Client: The target is the GIN domain-containing protein from Sphingomonas aerolata. Every structure and every binding outcome discussed here is computed by a model, not measured in a lab.
Target sequence: MKGMRLDLAVSGAGSLAVKDAQADQLNATVIGTGRMTLAGRSARARLTVSGPGLIDATALAVDDLVVMQDGVGETRASARRTAQVTNSGAGSVTVAGTAACTVRAAATGPVICGR
Starting binder sequence: DLSIPIPFSDGSVVEIRAYRSKRKKRPPRYVLSLEYGGVRVSGEIKSERKARRVLRFIREEFEGPLEPGELEELISFFARWVRRFEEEED

The two are predicted to dock like this:
């Protein structure tokens, strides 16, 4: 098993697009109003959005996904095997793909996850 | 101790740093990290020797001042080559 770990963070109003991420574990965090767009592949991914920002990881192929969202922002992702979503605010989370999905906490914001 | 500067055309300089990971793993790991304009990217790699190789390869590929829009290409290159050197021992 490869132990490649990639950590990405955007704080403030910045933006980041990564077109060919390749990892075993990818951690992505947006705090604030910025945005992050991810494409590529990772065995495991953890996506965190805190505040009104956005992570768009629909083009990131992920086997096992964790999404943690707080605030009014948005997370878009895809997962094949498992997905675990915590949405503590009014923002939205969408997880496409075939993953077996568990929503551990959801306040008022919509969560669309799995099939 | 292990670092390279990457100058940007706006006058800023990004340090790509390599340091020993604080995570307890066998064998110990190194972290390669980059930070620019509120964006931070880091990755782990198996050894100091591999970290030095990644830093040298990046320095050779990105010699002149970069435009801020090229940050995303630098990050993609960084992630690709950290992975590739990590895989060499497999």
């Amino acid at each position: 098993m490869k132990g490649m770990r990639l950590d990405l963070a955007v704080s403030g109003a910045g933006s980041l697009a990564v077109k060919d991420a390749q990892a075993d574990q990818l951690n992505a965090t947006v705090i604030g109003t910025g945005r992050m767009t991810l494409a590529g592949r990772s065995a495991r991914a953890r996506l965190t959005v805190s505040g009104p920002g956005l992570i768009d990881a629909t083009a990131l192929a992920v086997d096992d996904l964790v999404v943690m969202q707080d605030g009014v922002g948005e997370t878009r992702a895809s997962a094949r095997r498992t997905a675990q979503v915590t949405n503590s605010g009014a923002g939205s989370v969408t997880v496409a793909g075939t993953a077996a999905c568990t929503v551990r906490a959801a306040a008022t914001g919509p969560v669309i996850c799995g099939r | 101790d292990l670092s390279i500067p990457i100058p940007f055309s706006d006058g800023s300089v990004v340090e790509i740093r390599a340091y020993r990971s604080k995570r307890k793993k066998r064998p110990p790991r190194y972290v390669l990290s980059l930070e620019y304009g509120g964006v931070r990217v880091s990755g782990e790699i198996k050894s100091e020797r591999k970290a030095r190789r990644v830093l040298r390869f990046i320095r050779e590929e990105f010699e002149g001042p970069l435009e801020p829009g090229e940050l995303e290409e630098l990050i993609s290159f960084f992630a690709r080559w950290v992975r590739r050197f990590e895989e060499e021992e497999d």
The first trial puts glutamate in place of Pro5 on the binder's first strand, where the proline has no steady contact with the target. Tag the variant with one of: better, worse, tie.

Consultant: Better, by prediction. Glu5 has no steady target contact either, so the interface doesn't explain the gain. The substitution is kept, and the working design now carries Glu5.

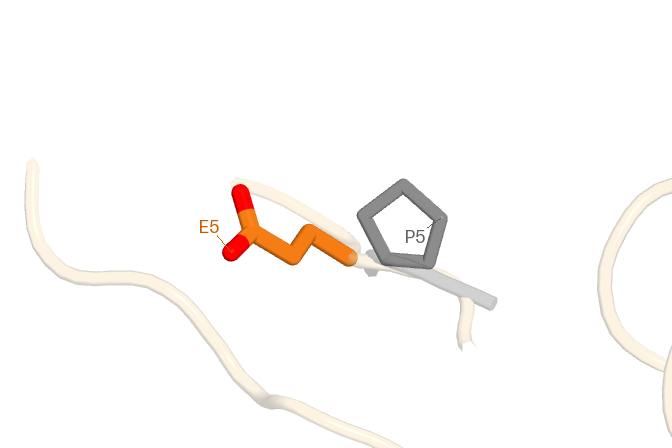
Glutamate in place of Pro5, with the old side chain in gray and the new one in orange; no target residue is close enough to be drawn. Dashes in these pictures mark polar contacts in a single prediction; the description keeps to bonds found in a majority of the models.

Client: The next trial combines three substitutions: aspartate in place of Glu44, valine in place of Glu72 and serine in place of Ala79. Glu44, on the fourth strand, pairs backbone to backbone with the target's Arg5. On the second helix, Glu72 rests against the target's Ala17 and Ala79 against its Leu6. What happens to binding of the target when the binder carries all three?

Consultant: Binding probably deteriorates, by a large margin. The model can't place this variant reliably, so there are no new contacts to read. Serine is more polar than alanine and may suit Leu6 less well, but the trial can't separate the three. The working design is unchanged.

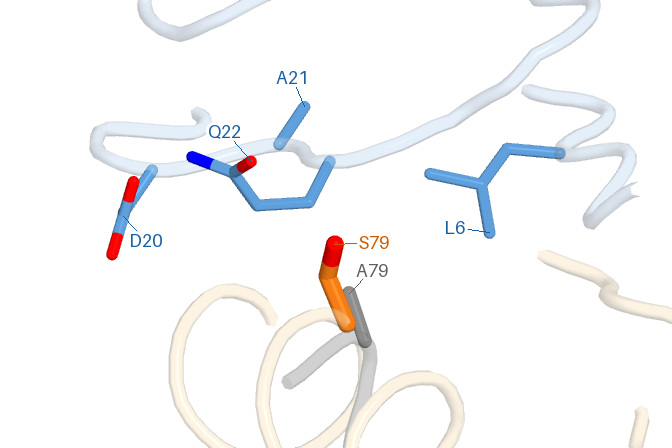
Serine in place of Ala79, near the target's Leu6, Asp20, Ala21 and Gln22.

Client: Now aspartate alone in place of Glu72, the helix residue lying against the target's Ala17. Can you tell me whether it improves or worsens binding to the target?

Consultant: Neither; it looks neutral in the prediction. Asp72 still touches Ala17, and its side chain adds a hydrogen bond to that residue's backbone. Aspartate is one carbon shorter but keeps the negative charge, which may be why so little changes. The working design keeps Glu72.

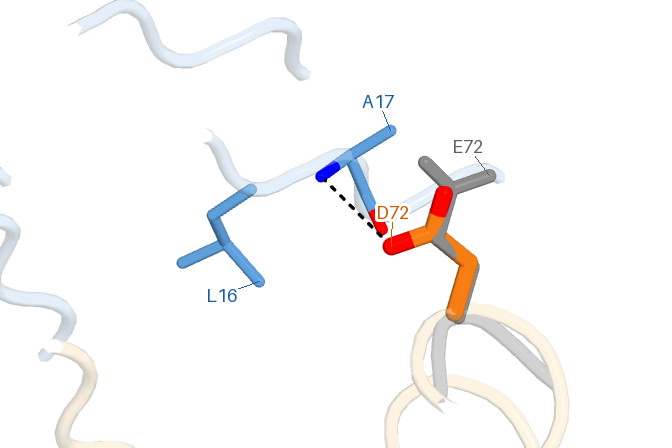
Aspartate in place of Glu72, beside the target's Leu16 and Ala17.

Client: The next variant has tryptophan in place of Arg23, valine in place of Arg40 and tryptophan in place of Ser42. Arg23, in a loop, lies against the target's Arg5 despite their like charges. Arg40 and Ser42, on the fourth strand, pair through their backbones with the target's Ala9 and Asp7. Does this set hurt the binder's binding?

Consultant: Yes, it is predicted to hurt binding badly. The modelled complex is too uncertain to show what the new residues touch, so the contacts offer no explanation, and the blame can't be divided among the three. None is kept.

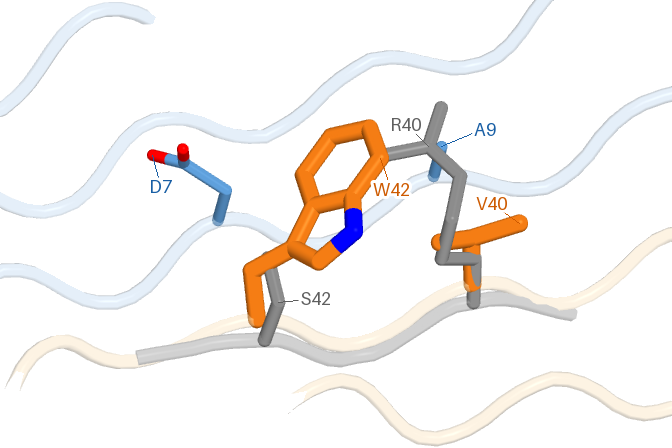
Tryptophan in place of Ser42 and valine in place of Arg40, near the target's Asp7 and Ala9.

Client: Next, asparagine in place of Arg83. This helix arginine lies over the target's Met4 and Gln22, with the like-charged Arg41 of the target nearby. Is the variant a weaker or stronger partner for the target?

Consultant: Weaker, it appears from the prediction. Asn83 still touches Met4, and its side chain hydrogen-bonds to the backbone of Gln22. Elsewhere, the binder's Ser76 gains a side-chain hydrogen bond to the backbone of the target's Lys19. Asparagine is much shorter than arginine, and the lost reach may cost more than these bonds return. Arg83 stays.

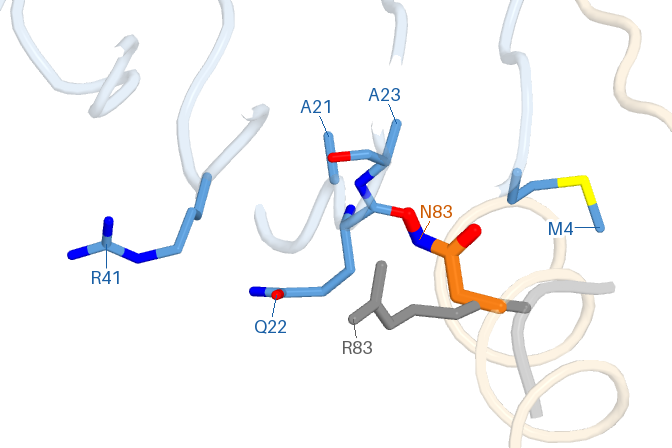
Asparagine in place of Arg83, near the target's Met4, Ala21, Gln22, Ala23 and Arg41.

Client: Four substitutions come together now: glutamine in place of Arg23, valine in place of Glu72, serine in place of Ala79 and alanine in place of Val82. Arg23 lies by the target's Arg5, Glu72 touches Ala17, Ala79 meets Leu6, and Val82, also on the helix, covers Met4. Does the set render the binder less effective at binding the target?

Consultant: Yes, far less effective, by prediction. Again the model settles on no trustworthy placement. Serine and alanine offer less greasy surface to Leu6 and Met4 than the residues they replace, which may contribute, but no single substitution can be blamed. The working design stands.

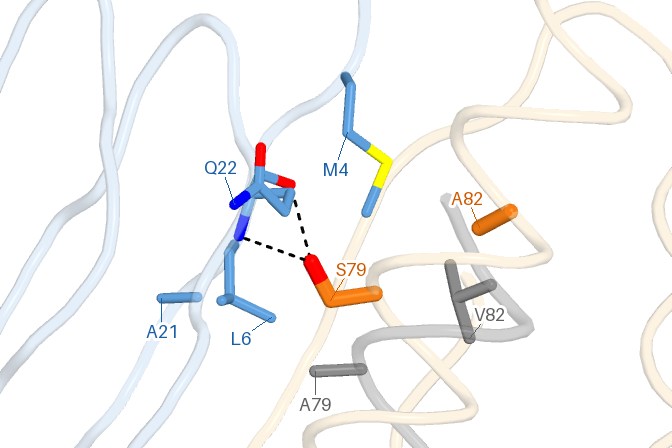
Serine in place of Ala79 and alanine in place of Val82, near the target's Met4, Leu6, Ala21 and Gln22.

Client: Back to Glu72 alone, which touches the target's Ala17; this time threonine replaces it. Better, worse or tie?

Consultant: Tie, by prediction. Thr72 keeps the contact with Ala17 and also reaches the target's Lys19. Threonine has no charge, so a negative charge seems not to be essential at this position. Glu72 remains.

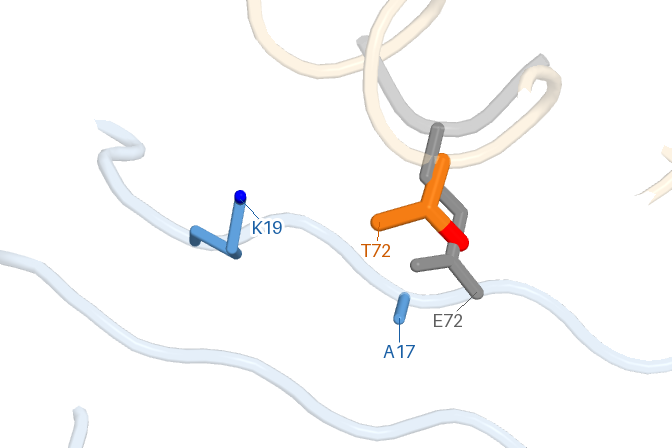
Threonine in place of Glu72, beside the target's Ala17 and Lys19.

Client: Next, tyrosine in place of Glu44, the strand residue whose backbone pairs with the target's Arg5. What happens to binding of the target when the binder carries it?

Consultant: Binding probably stays level. The backbone pairing is no longer seen, but the tyrosine side chain lies against Arg5. An aromatic ring can stack well on an arginine, which may make up for the loss. Glu44 stays in the working design.

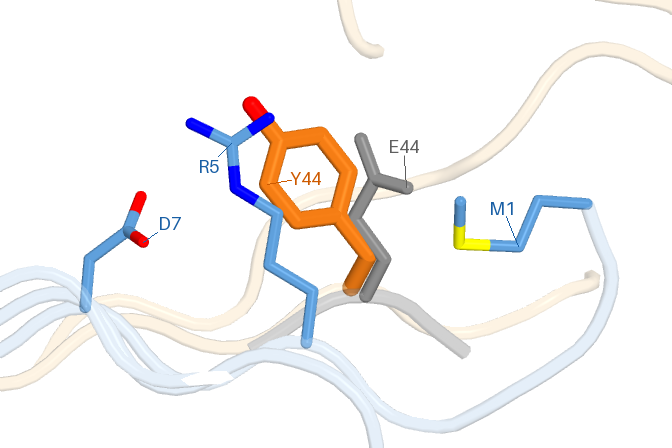
Tyrosine in place of Glu44, near the target's Met1, Arg5 and Asp7.

Client: Another set of four: aspartate in place of Arg23, tryptophan in place of Arg40, arginine in place of Ser42 and glutamine in place of Arg83. The old residues lie by the target's Arg5, pair with Ala9, pair with Asp7, and cover Met4 and Gln22, in that order. Can you tell me whether the set improves or worsens binding to the target?

Consultant: It is predicted to worsen it. Asp23 makes no steady contact. Trp40 and Arg42 keep their backbone pairing, and the tryptophan also lies on Ala9. Gln83 still touches Met4 and Gln22, but it lacks arginine's charge, which may matter, since asparagine there also does worse. With four changes at once, that stays a suspicion. None is kept.

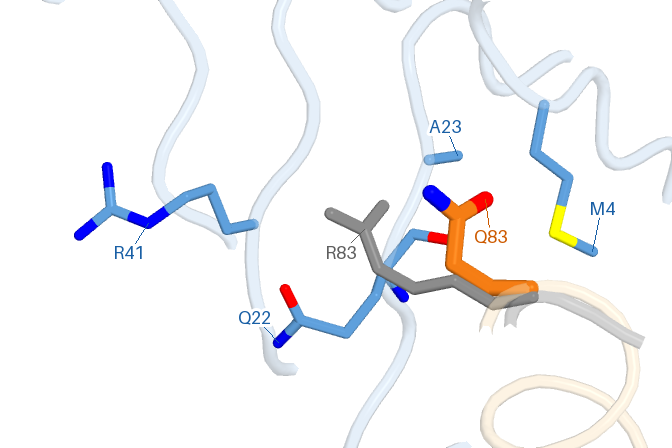
Glutamine in place of Arg83, near the target's Met4, Gln22, Ala23 and Arg41.

Client: Now serine in place of Gly38, a loop residue whose backbone pairs with that of the target's Ser11. Does it hurt the binder's binding?

Consultant: No, binding is predicted to be essentially unchanged. Ser38 keeps the pairing, and its side chain adds hydrogen bonds to the backbones of Ser11 and Gly14. The binder's Glu72 also comes to rest on the target's Lys19. The contacts don't show why these additions bring no gain. Gly38 stays.

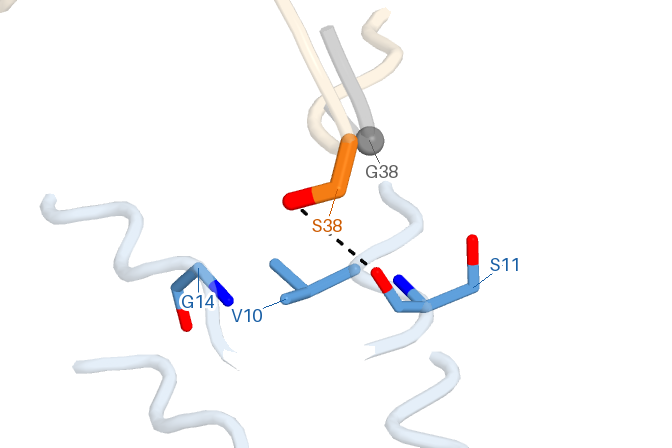
Serine in place of Gly38, near the target's Val10, Ser11 and Gly14.

Client: Next is leucine in place of Val41, the strand residue that sits against the target's Leu8 and Leu16. Is the variant a weaker or stronger partner for the target?

Consultant: Much weaker, it appears from the prediction. The model no longer finds a dependable pose. Leucine is as greasy as valine but larger, so the likely problem is a lack of room. This substitution is alone, so the loss belongs to it. Val41 stays.

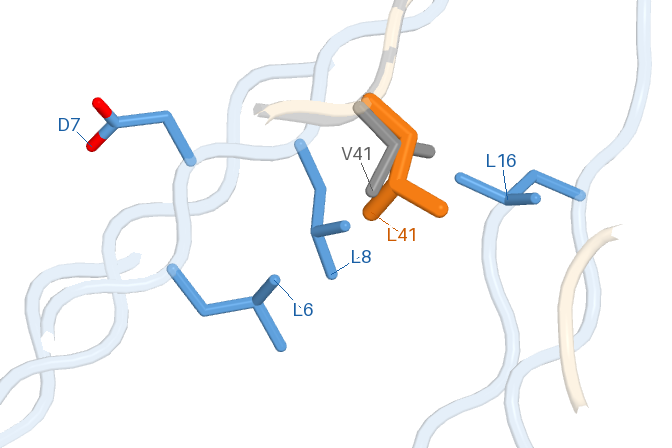
Leucine in place of Val41, near the target's Leu6, Asp7, Leu8 and Leu16.

Client: Methionine in place of Lys25 follows, in a loop where the lysine has no steady target contact. Does it render the binder less effective at binding the target?

Consultant: No; equally effective, by prediction. Met25 makes no steady contact either, which fits the absence of any effect. Lys25 is retained.

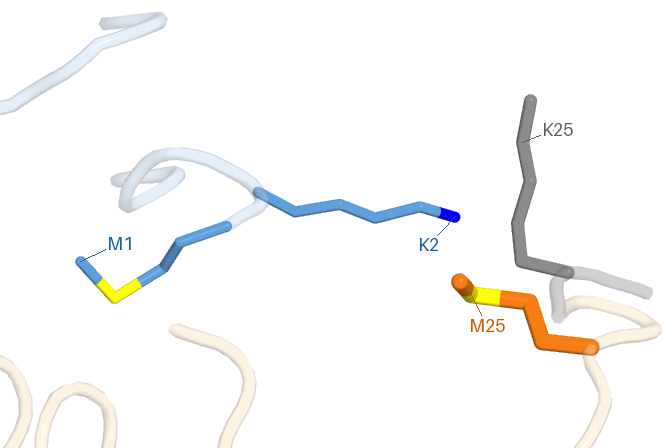
Methionine in place of Lys25, with the target's Met1 and Lys2 drawn.

Client: Three together: aspartate in place of Arg23, asparagine in place of Gly38 and aspartate in place of Val41. Arg23 lies by the target's Arg5, Gly38 pairs with Ser11, and Val41 sits against Leu8 and Leu16. Better, worse or tie?

Consultant: Much worse, by prediction, with no pose firm enough to interpret. A charged aspartate facing two leucines is a plausible cause, though the other two changes may share it. The working design is unchanged.

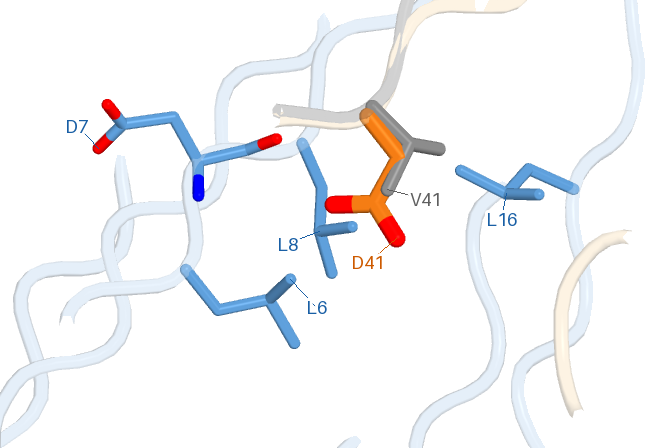
Aspartate in place of Val41, laid onto the earlier design's pose, near the target's Leu6, Asp7, Leu8 and Leu16.

Client: The next set has threonine in place of Ser47, aspartate in place of Glu72, isoleucine in place of Ala79 and histidine in place of Glu86. Ser47, in a loop, and Glu86, on the second helix, have no steady target contact. Glu72 touches the target's Ala17, and Ala79 its Leu6. What happens to binding of the target when the binder carries all four?

Consultant: Binding probably improves, and by a large margin. Ile79 covers both Leu6 and Val18. His86 lies on Met4, and its side chain hydrogen-bonds to the backbone of Lys2. Thr47 touches nothing steadily, and Asp72 only grazes Ala17. The larger greasy side chain at 79 may well help, but the trial doesn't isolate it. All four are kept and join Glu5 in the working design.

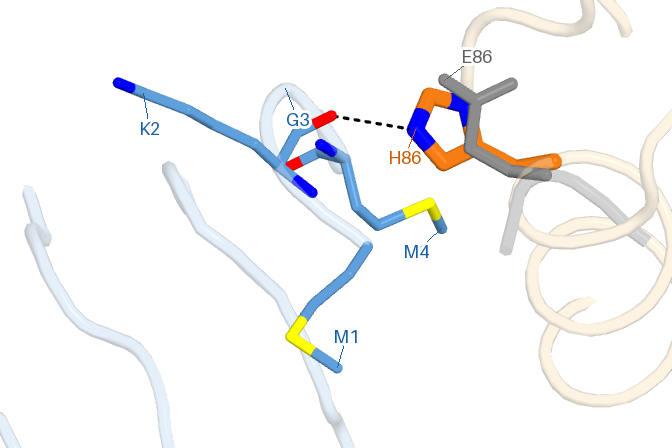
Histidine in place of Glu86, near the target's Met1, Lys2, Gly3 and Met4.

Client: From that design, valine in place of Ile75, a helix residue resting on the target's Leu16. Can you tell me whether it improves or worsens binding to the target?

Consultant: Neither; the prediction looks neutral. Val75 still rests on Leu16. Asp72 now touches Ala17 more firmly and bonds to its backbone, while Val41 loses touch with Leu16. Both residues at 75 are greasy and similar in size, which may be why little changes. Ile75 stays.

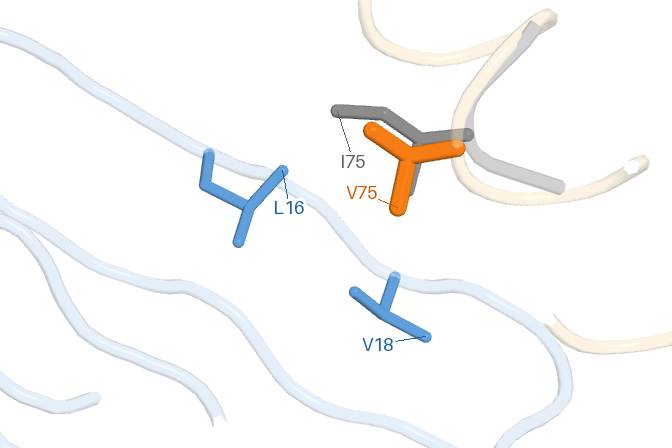
Valine in place of Ile75, near the target's Leu16 and Val18.

Client: Now glycine in place of Ser3, on the first strand, where the serine has no steady target contact. Does it hurt the binder's binding?

Consultant: No, binding is predicted to be essentially unchanged. Gly3 touches nothing steadily. The binder's Arg83 gains a salt bridge with the target's Asp20, yet the contacts don't show why that brings no benefit. Ser3 is retained.

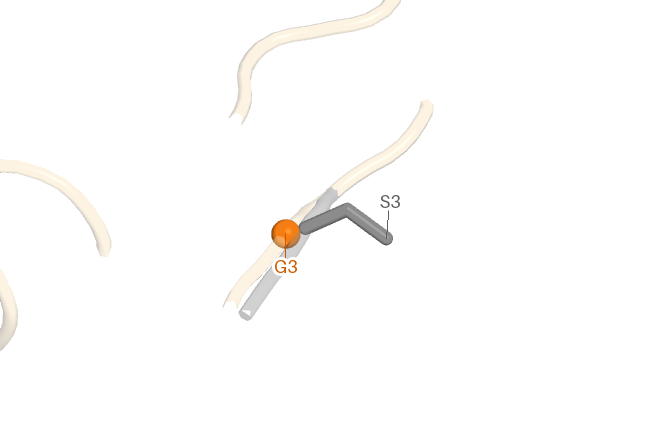
Glycine in place of Ser3; no target residue is close enough to be drawn.

Client: Three alanines next, in place of Val14, Val41 and Gly43. Val14, on the second strand, has no steady contact. On the fourth strand, Val41 sits against the target's Leu8 and Leu16, and Gly43 just brushes Arg5. Is the variant a weaker or stronger partner for the target?

Consultant: Stronger, it appears from the prediction. Ala14 has no steady contact, Ala41 lightly meets Asp7 and Leu8, and Ala43 lightly meets Arg5 and Leu6. Gly38 adds a second backbone hydrogen bond to Ser11, and Asp72 again bonds to the backbone of Ala17. A smaller residue at 41 may ease a tight fit, in line with the failure of leucine, but the three aren't separated. All three are kept.

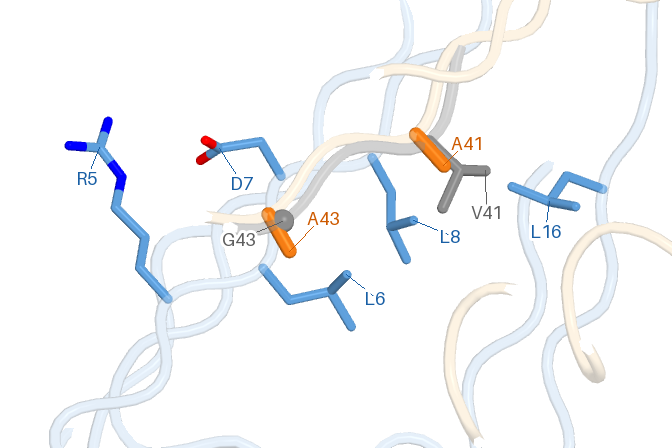
Alanine in place of Val41 and of Gly43, near the target's Arg5, Leu6, Asp7, Leu8 and Leu16.

Client: Then lysine in place of Glu73, a helix residue with no steady target contact. Does it render the binder less effective at binding the target?

Consultant: No; equally effective, by prediction. Lys73 has no steady contact either, so even a reversal of charge appears to go unnoticed here. Glu73 stays.

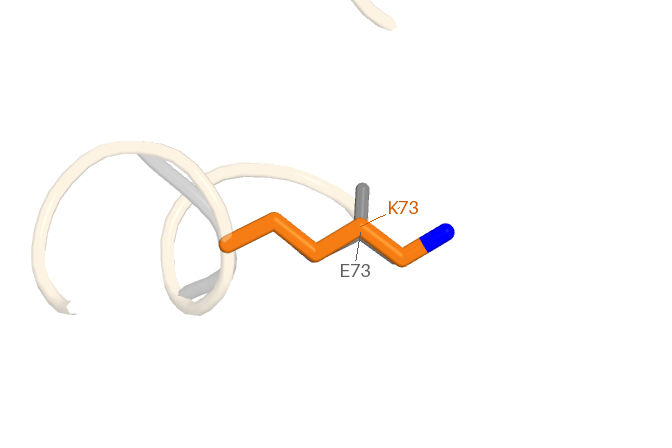
Lysine in place of Glu73; no target residue is close enough to be drawn.

Client: Now tryptophan in place of Arg23, asparagine in place of Gly38, tyrosine in place of Ser42 and phenylalanine in place of Asp72. Arg23 lies near the target's Arg5, Gly38 bonds to Ser11 through its backbone, Ser42 pairs with Asp7, and Asp72 touches and bonds to Ala17. Better, worse or tie?

Consultant: Worse, by prediction. Trp23 has no steady contact. Asn38 and Tyr42 keep their backbone pairing and lie against Ser11 and Asp7. Phe72 shifts to Lys19, and its side chain can't replace aspartate's hydrogen bond to Ala17, which may be part of the cost. Ile79 also loses Val18, and Arg83 loses its salt bridge with Asp20. The four can't be separated, and none is kept.

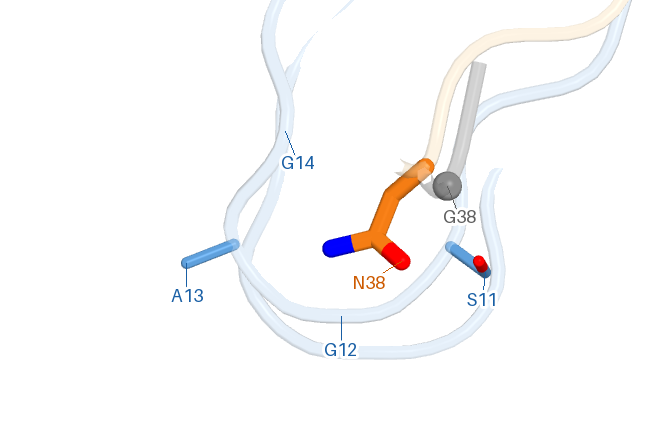
Asparagine in place of Gly38, near the target's Ser11, Gly12, Ala13 and Gly14.

Client: That is the last trial. Which design stands as the best?

Consultant: The one with the three alanines, predicted to be far better than the start. It carries Glu5, Ala14, Ala41, Ala43, Thr47, Asp72, Ile79 and His86.
Final binder sequence: DLSIEIPFSDGSVAEIRAYRSKRKKRPPRYVLSLEYGGVRASAEIKTERKARRVLRFIREEFEGPLEPGELDELISFFIRWVRRFHEEED

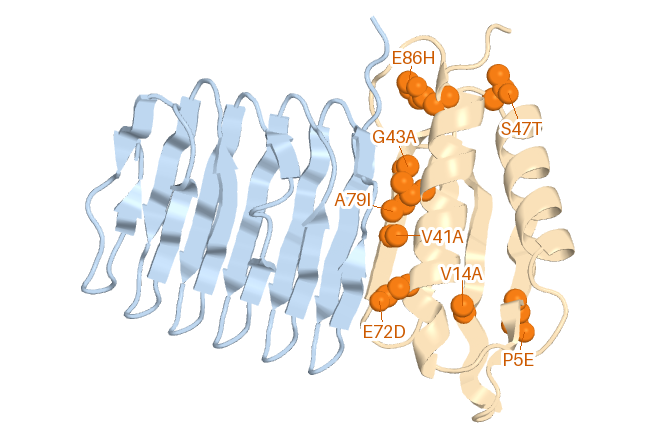
The whole final complex, with the target in pale blue, the binder in pale orange and the side chains that differ from the start as orange spheres.

Client: What does this target want from a binder, then?

Consultant: The predictions favor two surfaces working together. On the fourth strand and the loop before it, the backbones of Gly38, Arg40 and Ser42 pair with the target's Ser11, Ala9 and Asp7. Serine at 38 is tolerated, while bulky residues at 40 and 42 appear only in sets that lose. Position 41, between them, wants something small and uncharged: leucine alone fails badly, aspartate fails in company, and alanine belongs to a winning set.

On the second helix, greasy side chains suit the target's greasy patch. Ile75 or Val75 serves against Leu16, Ile79 covers Leu6 and Val18, and Val82 covers Met4. Serine at 79 appears only in sets that fail badly, so polar residues there are a risk, though not a proven one. Position 72 accepts glutamate, aspartate or threonine beside Ala17, but valine and phenylalanine there occur only in losing sets. Arg83 is worth keeping: it covers Met4 and Gln22 and, in the final model, forms a salt bridge with Asp20. Asparagine there is worse by itself. His86 adds contact with Gly3 and Met4, though its own share of the gain is untested.

Away from the interface, positions 3, 25 and 73 tolerate the changes tried. Glu5 is the exception, predicted to help without touching the target, for reasons the contacts don't reveal.